# Nanobody changes against a TIGR03067 domain-containing protein

The target is a TIGR03067 domain-containing protein from Verrucomicrobiota; the binder is a nanobody. Each chain is numbered sequentially from its first residue.

Target sequence: MSASPNGTGPIDGIWELVRAELDGEVAPELLALKTEMELSAGAYVVRFDGVVESRGTFTQDGGPEENTLILRGTEGPNAGQVIPCIYQYVGDRLRVCYGLDGVAPTGFVTPAGADQYLASYRRMTLQE

Starting nanobody, the first working design: EVQLVESGGGLVQAGGSLRLSCVASGINSDLNGMAWYRQPPGNERDWVATIVSDRTAYADSVKGRFTVSRDNAKNTLYLQMNSLEPEDTATYYCWDFYKRIWGQGTLVTVSS

Every structure and every outcome on this page is computed; nothing here has been measured in an assay.

## V52M

Val52 sits in CDR2 of the binder, where it touches two greasy target residues, Leu33 and Phe48. This change swaps it for methionine, which is longer and more flexible but still nonpolar.

All told, the V52M variant is predicted to bind the target no differently, and the working design keeps Val52. Met52 rests on the same Leu33 and Phe48. Elsewhere, the binder's Trp95 loses its contact with target Leu22, while Arg55 and Ala57 each pick up a neighbor. One nonpolar side chain probably does the job of the other here.

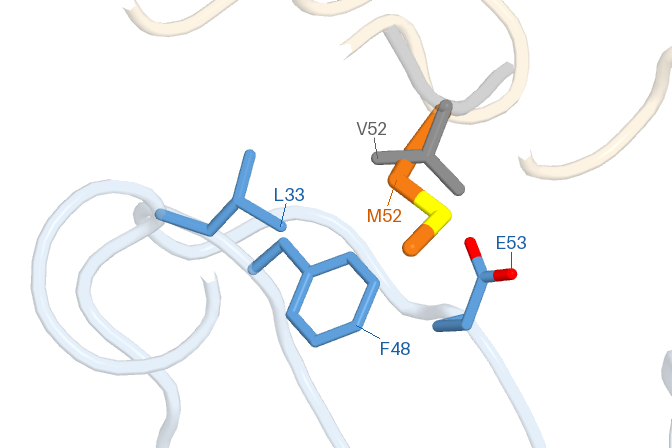
V52M close-up, with the old side chain in gray, the new one in orange and target residues Leu33, Phe48 and Glu53 in blue. Here and below, any dashes link polar atoms that lie close in one sampled model; only those that persist from model to model count as bonds in the text.

## R55N

Arg55, also in CDR2, lies against the target's Asp49 and forms a salt bridge with it. Asparagine is shorter and carries no charge.

For the binder in complex with the target, the R55N variant is predicted to be an affinity-reducing change, by a plain margin. Arg55 stays. Asn55 makes only glancing contact with Leu33, Phe48 and Asp49. The likely reason is the lost positive charge beside an acidic residue.

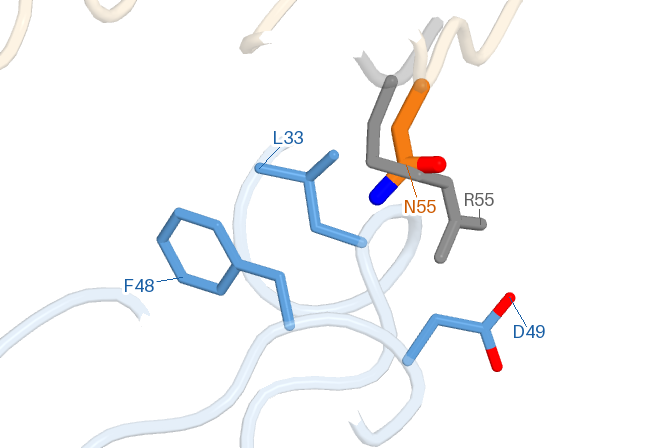
R55N close-up, showing target residues Leu33, Phe48 and Asp49.

## Y98D

Tyr98 is in CDR3. It hydrogen-bonds to the target's Glu53 and rests on Pro77. The change to aspartate replaces a large aromatic side chain with a small, negatively charged one.

Y98D may render the binder, relative to the working design, far less potent at binding the target, according to the prediction. Tyr98 is kept. The model does not place the variant reliably, so there are no new contacts to read. An acid facing Glu53 would be expected to repel it, and the ring that covered Pro77 is gone.

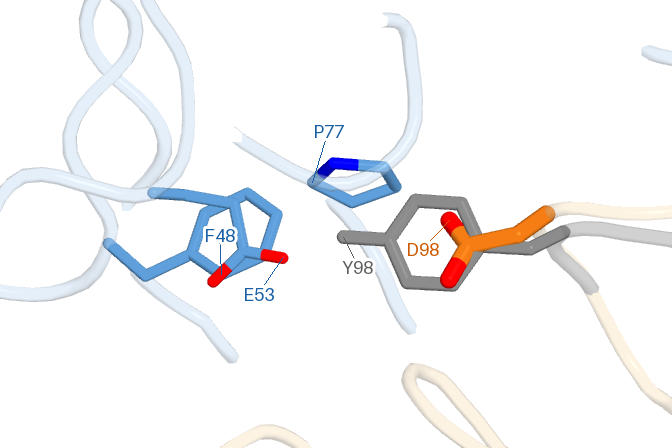
Y98D close-up, showing target residues Phe48, Glu53 and Pro77.

## R55H

Back at Arg55, with its salt bridge to target Asp49, the change is now to histidine, an aromatic side chain that is mostly uncharged at neutral pH.

Taken on its own, R55H is predicted to disfavor binding strongly, and arginine remains in the working design. The variant's binding mode is left unresolved. As with asparagine, a dependable positive charge is missing, which may be part of the cost; why histidine fares worse than asparagine is not explained by the contacts.

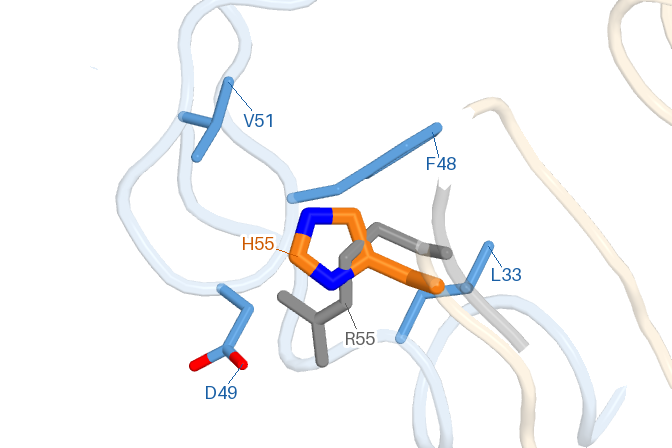
R55H close-up, showing target residues Leu33, Phe48, Asp49 and Val51.

## F97Y

Phe97, in CDR3, sits against Leu30 on a helix of the target. Tyrosine keeps the aromatic ring and adds a hydroxyl group.

All told, the F97Y variant is predicted to bind the target much more weakly, so Phe97 stays. The model gives no trustworthy position for Tyr97. A plausible reading is that the added polar group is unwelcome at a greasy contact.

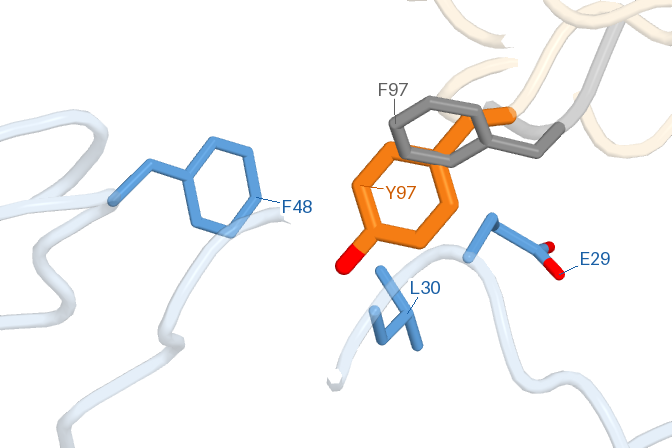
F97Y close-up, showing target residues Glu29, Leu30 and Phe48.

## F97S

The same Phe97, resting on target Leu30, is now changed to serine, which is small and polar and has no ring.

For the binder in complex with the target, the F97S variant is predicted to be a strongly affinity-reducing change. The working design is unchanged. Again the computed complex is too uncertain to show what replaces the old contact. Serine has too little nonpolar surface to cover a leucine, which probably matters here.

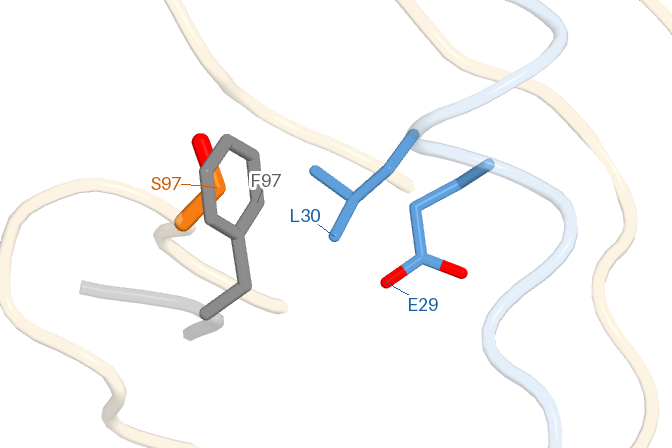
F97S close-up, showing target residues Glu29 and Leu30.

## Y98I

Tyr98 bonds to target Glu53 and covers Pro77. Isoleucine is nonpolar and fairly bulky, but it has neither a ring nor a hydrogen-bonding group.

Y98I may render the binder, relative to the working design, far less potent at binding the target, again as a prediction. Tyr98 holds its place. No clear arrangement emerges for Ile98. Greasy bulk alone seems not to replace a side chain that also hydrogen-bonds to Glu53.

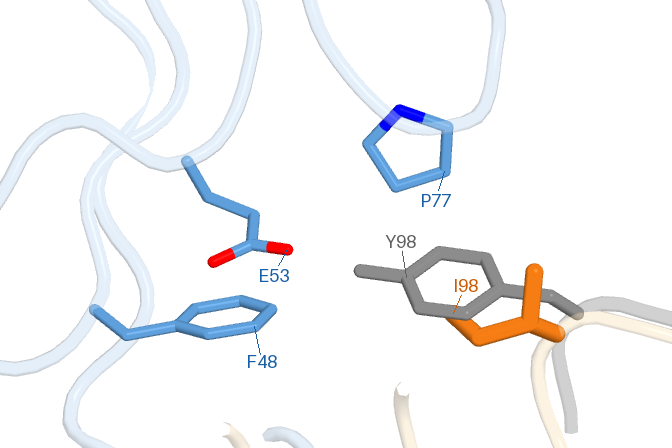
Y98I close-up, showing target residues Phe48, Glu53 and Pro77.

## N32Y

Asn32 is in CDR1, at the edge of the contact area, and only grazes target residues Glu53 and Pro77. The change to tyrosine brings a much larger aromatic side chain with a hydroxyl group.

Taken on its own, N32Y is predicted to favor binding, by a plain margin, and Tyr32 is carried forward into the working design. Tyr32 hydrogen-bonds to Glu53 and lies against both Glu53 and Pro77. Meanwhile Arg55 gives up its salt bridge with Asp49 and touches Val51 instead. The gain probably comes from tyrosine's added surface and its hydrogen bond.

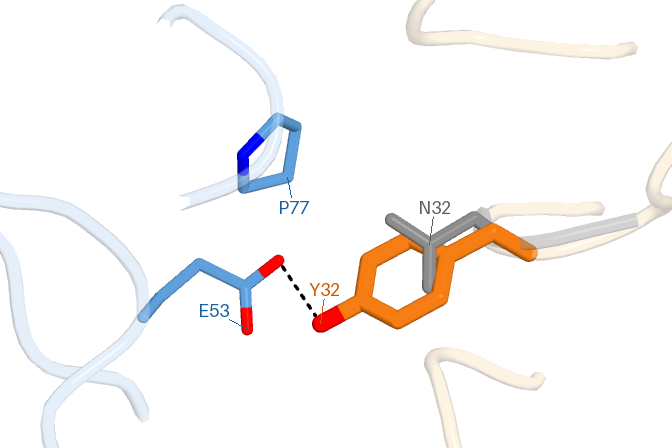
N32Y close-up, showing target residues Glu53 and Pro77.

## Y98N

With Tyr32 in place, Tyr98 still bonds to target Glu53 and touches Pro77. Asparagine can hydrogen-bond too, but it is smaller and not aromatic.

All told, the Y98N variant is predicted to bind the target much more weakly, and it is not adopted. The pose cannot be relied on for new contacts. Hydrogen-bonding ability without the ring appears insufficient here, just as bulk without polarity was.

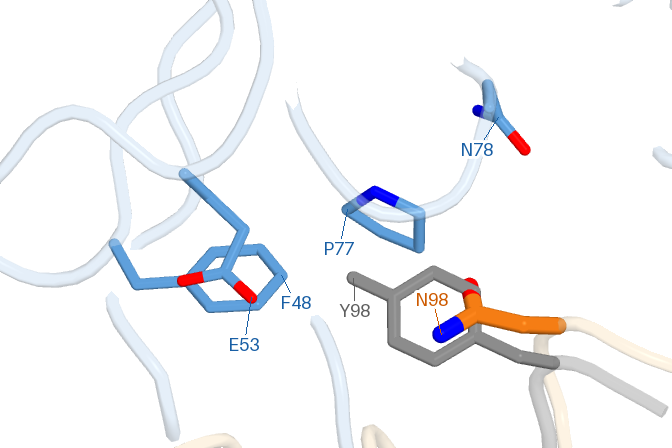
Y98N close-up, showing target residues Phe48, Glu53, Pro77 and Asn78.

## R100Y

Arg100, in CDR3, touches the target's Leu22 and Leu100 and forms a salt bridge with Asp115. Tyrosine offers a ring but no positive charge.

For the binder in complex with the target, the R100Y variant is predicted to be a strongly affinity-reducing change, so Arg100 stays. Tyr100 keeps only the Leu100 contact. The binder's Arg45 gains a salt bridge with Asp23 and a hydrogen bond from its backbone to Glu25, and Tyr37 touches Pro28, yet these do not make up the difference. Losing the charge opposite Asp115 is the likeliest cause.

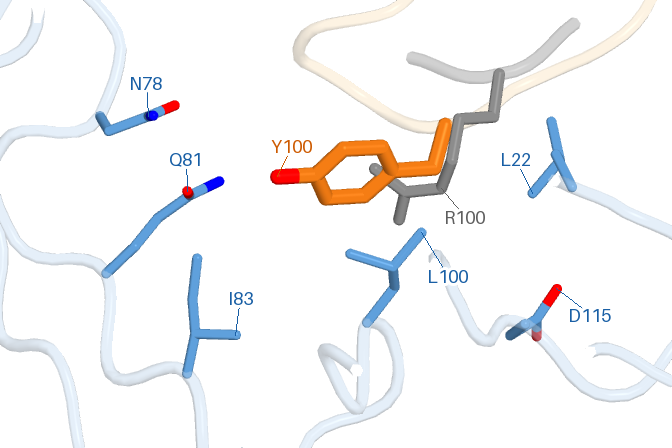
R100Y close-up, showing target residues Leu22, Asn78, Gln81, Ile83, Leu100 and Asp115.

## Y32M

Tyr32 in the working design hydrogen-bonds to target Glu53 and rests on Glu53 and Pro77. Methionine is long and nonpolar, with no ring or hydroxyl.

Y32M may render the binder, relative to the working design, less potent at binding the target, by a plain predicted margin. Tyr32 is retained. Met32 holds no lasting contact with the target. It cannot replace tyrosine's hydroxyl, which probably accounts for part of the loss.

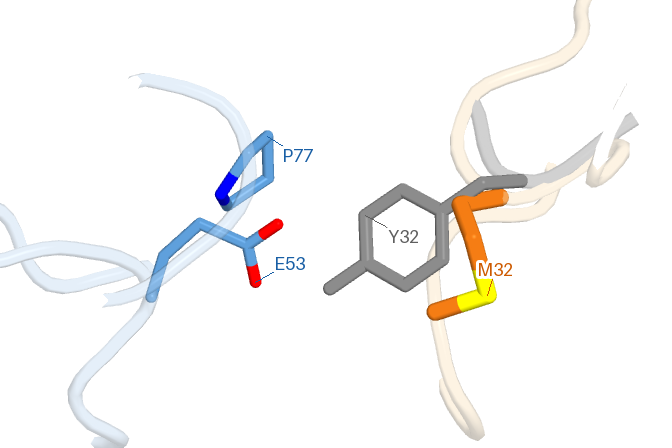
Y32M close-up, showing target residues Glu53 and Pro77.

## R100K

Arg100 touches target Leu22 and Leu100 and pairs with Asp115. Lysine keeps the positive charge on a slimmer side chain.

Taken on its own, R100K is predicted to disfavor binding, plainly but not drastically, and arginine stays. Lys100 still pairs with Asp115, adds a salt bridge with Asp23 and keeps Leu22, but loses Leu100. Trp95 also leaves Leu22, while Arg55 pairs with Glu53. Charge alone seems not to be enough; arginine's broader head group may serve this spot better.

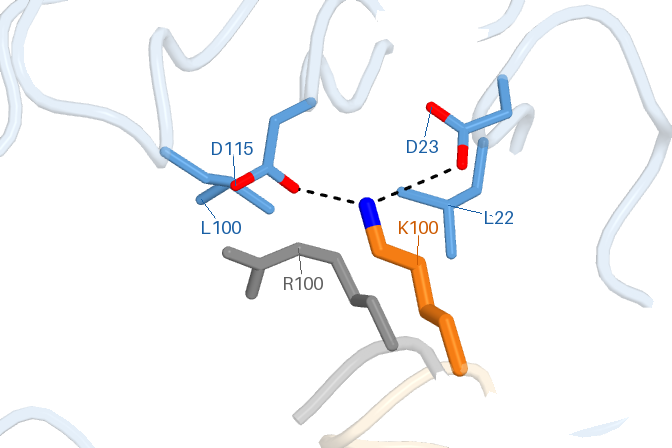
R100K close-up, showing target residues Leu22, Asp23, Leu100 and Asp115.

## A57V

Ala57, in CDR2, touches the target's Ala32 on a helix. Valine is also nonpolar, and slightly larger.

All told, the A57V variant is predicted to bind the target more strongly, by a plain margin, and Val57 joins Tyr32 in the working design. Val57 touches Leu33 as well as Ala32. In CDR3, Phe97 gains contact with Phe48, and Tyr98 with Glu53. The extra nonpolar surface probably suits this greasy patch.

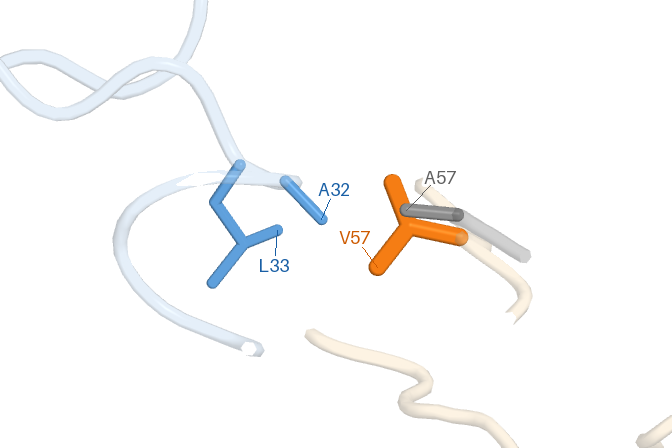
A57V close-up, showing target residues Ala32 and Leu33.

## Y98H

Tyr98 now lies against both Glu53 and Pro77 of the target, and still hydrogen-bonds to Glu53. Histidine is aromatic and polar, but smaller and without a hydroxyl.

For the binder in complex with the target, the Y98H variant is predicted to be a strongly affinity-reducing change. Tyrosine is kept. How His98 would sit remains unclear in the model. Even a polar ring appears to be a poor stand-in, perhaps because it is smaller.

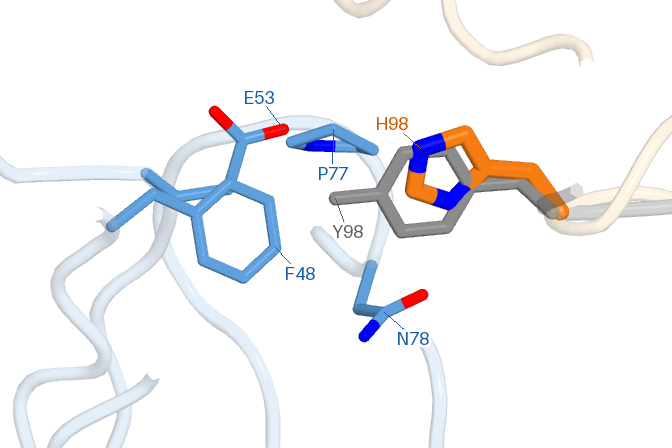
Y98H close-up, with the variant laid onto the earlier design's pose and target residues Phe48, Glu53, Pro77 and Asn78 shown.

## D30N

Asp30 is in CDR1 and has no lasting contact with the target. Asparagine is similar in size but removes the negative charge.

D30N may render the binder, relative to the working design, equally potent at binding the target, as far as the prediction goes. Asp30 stays. Asn30 makes no steady contact either, so a neutral result is what one would expect.

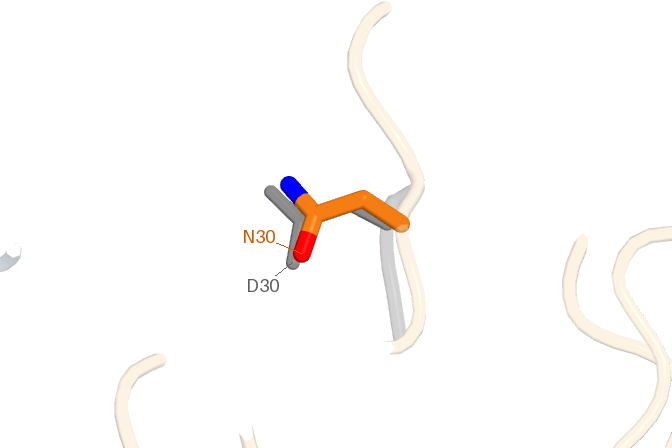
D30N close-up, with no target residue near enough to be drawn.

## Y98V

Tyr98, with its hydrogen bond to target Glu53 and its contact with Pro77, is changed to valine, which is compact and nonpolar.

Taken on its own, Y98V is predicted to disfavor binding strongly, and the working design keeps its tyrosine. The modelled complex is again too uncertain to interpret in detail. Valine lacks both the ring and the hydroxyl, so it probably cannot replace either part of tyrosine's role.

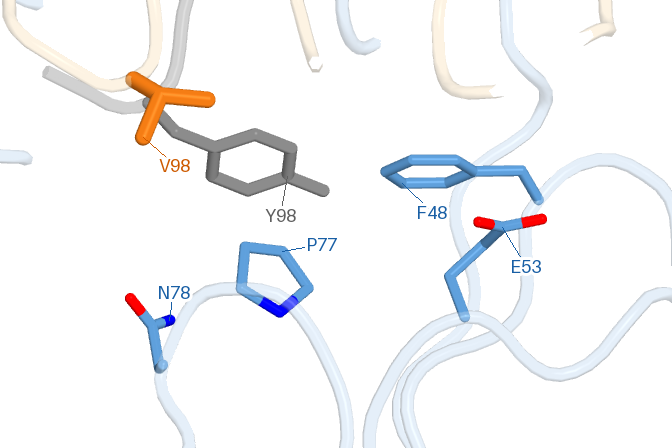
Y98V close-up, showing target residues Phe48, Glu53, Pro77 and Asn78.

## R100K, with Val57 present

The lysine change returns in the updated working design, where Arg100 touches target Leu22, Leu100 and Asp115 and keeps its salt bridge with Asp115.

All told, this R100K variant is predicted to bind the target much more weakly, and Arg100 remains. This time Lys100 has no dependable placement. The result again suggests that a positive charge alone does not replace arginine, though the contacts do not explain why the loss is larger than before.

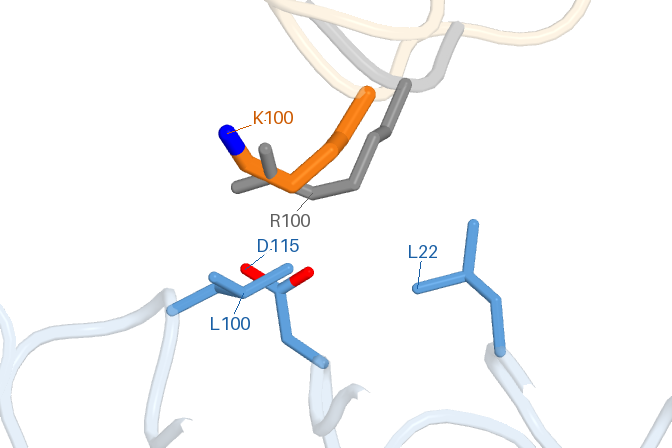
R100K close-up in the design carrying Val57, showing target residues Leu22, Leu100 and Asp115.

## D54E

Asp54 is in CDR2 but makes no steady contact with the target. Glutamate keeps the negative charge and is slightly longer.

For the binder in complex with the target, the D54E variant is predicted to be an affinity-neutral change, and Asp54 stays. Glu54 does not reach the target in any lasting way, which fits the lack of effect.

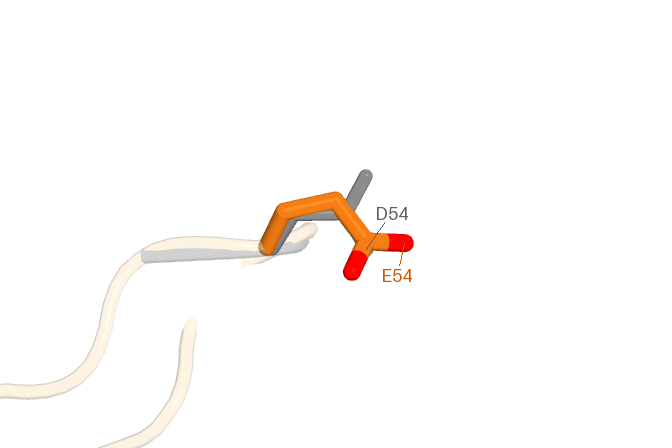
D54E close-up, with no target residue near enough to be drawn.

## The final design

The best design overall is the starting nanobody with N32Y and A57V. It is predicted to bind far more strongly than the start, and its modelled interface carries moderate confidence.

Final nanobody sequence: EVQLVESGGGLVQAGGSLRLSCVASGINSDLYGMAWYRQPPGNERDWVATIVSDRTVYADSVKGRFTVSRDNAKNTLYLQMNSLEPEDTATYYCWDFYKRIWGQGTLVTVSS

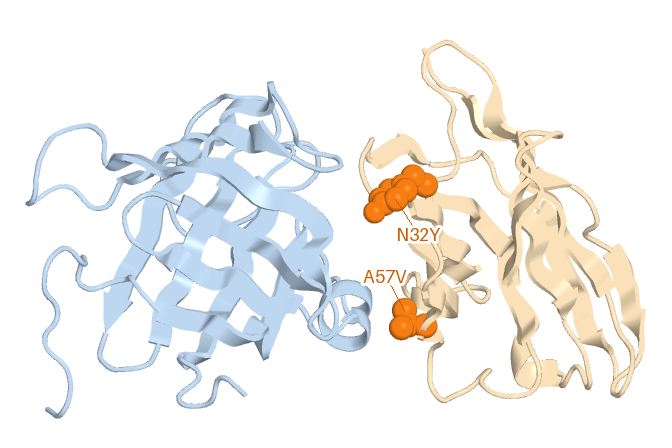
The whole final complex, with the target in pale blue, the binder in pale orange and the changed side chains, Tyr32 and Val57, as orange spheres.

## What this target wants from a binder

The predictions favor a pair of tyrosines, at binder positions 32 and 98, around the target's Glu53 and Pro77. Position 98 is the stricter: acidic, amide, aliphatic and histidine replacements all fare far worse. At 32, tyrosine is favored over both asparagine and methionine.

Position 97 favors phenylalanine against the greasy surface around Leu30. Both an added hydroxyl and a cut to serine are best avoided.

Position 100 favors arginine, near Leu22, Leu100 and Asp115. Tyrosine loses the charge, and lysine, which keeps it, still falls short in both tests.

In CDR2, position 57 favors valine over alanine beside Ala32 and Leu33, so modest nonpolar growth can help there. Position 52 accepts valine or methionine. At 55, arginine is favored over asparagine and histidine, but its salt bridge with Asp49 may not be the whole story: that contact disappears in the N32Y variant, which still improves.

Positions 30 and 54 do not touch the target, and the conservative changes tried there do little. Trp47, Tyr37 and Arg45 also contact the target in the final model, near the stretch from Glu25 to Ala32, but none of them has been varied, so their importance is untested.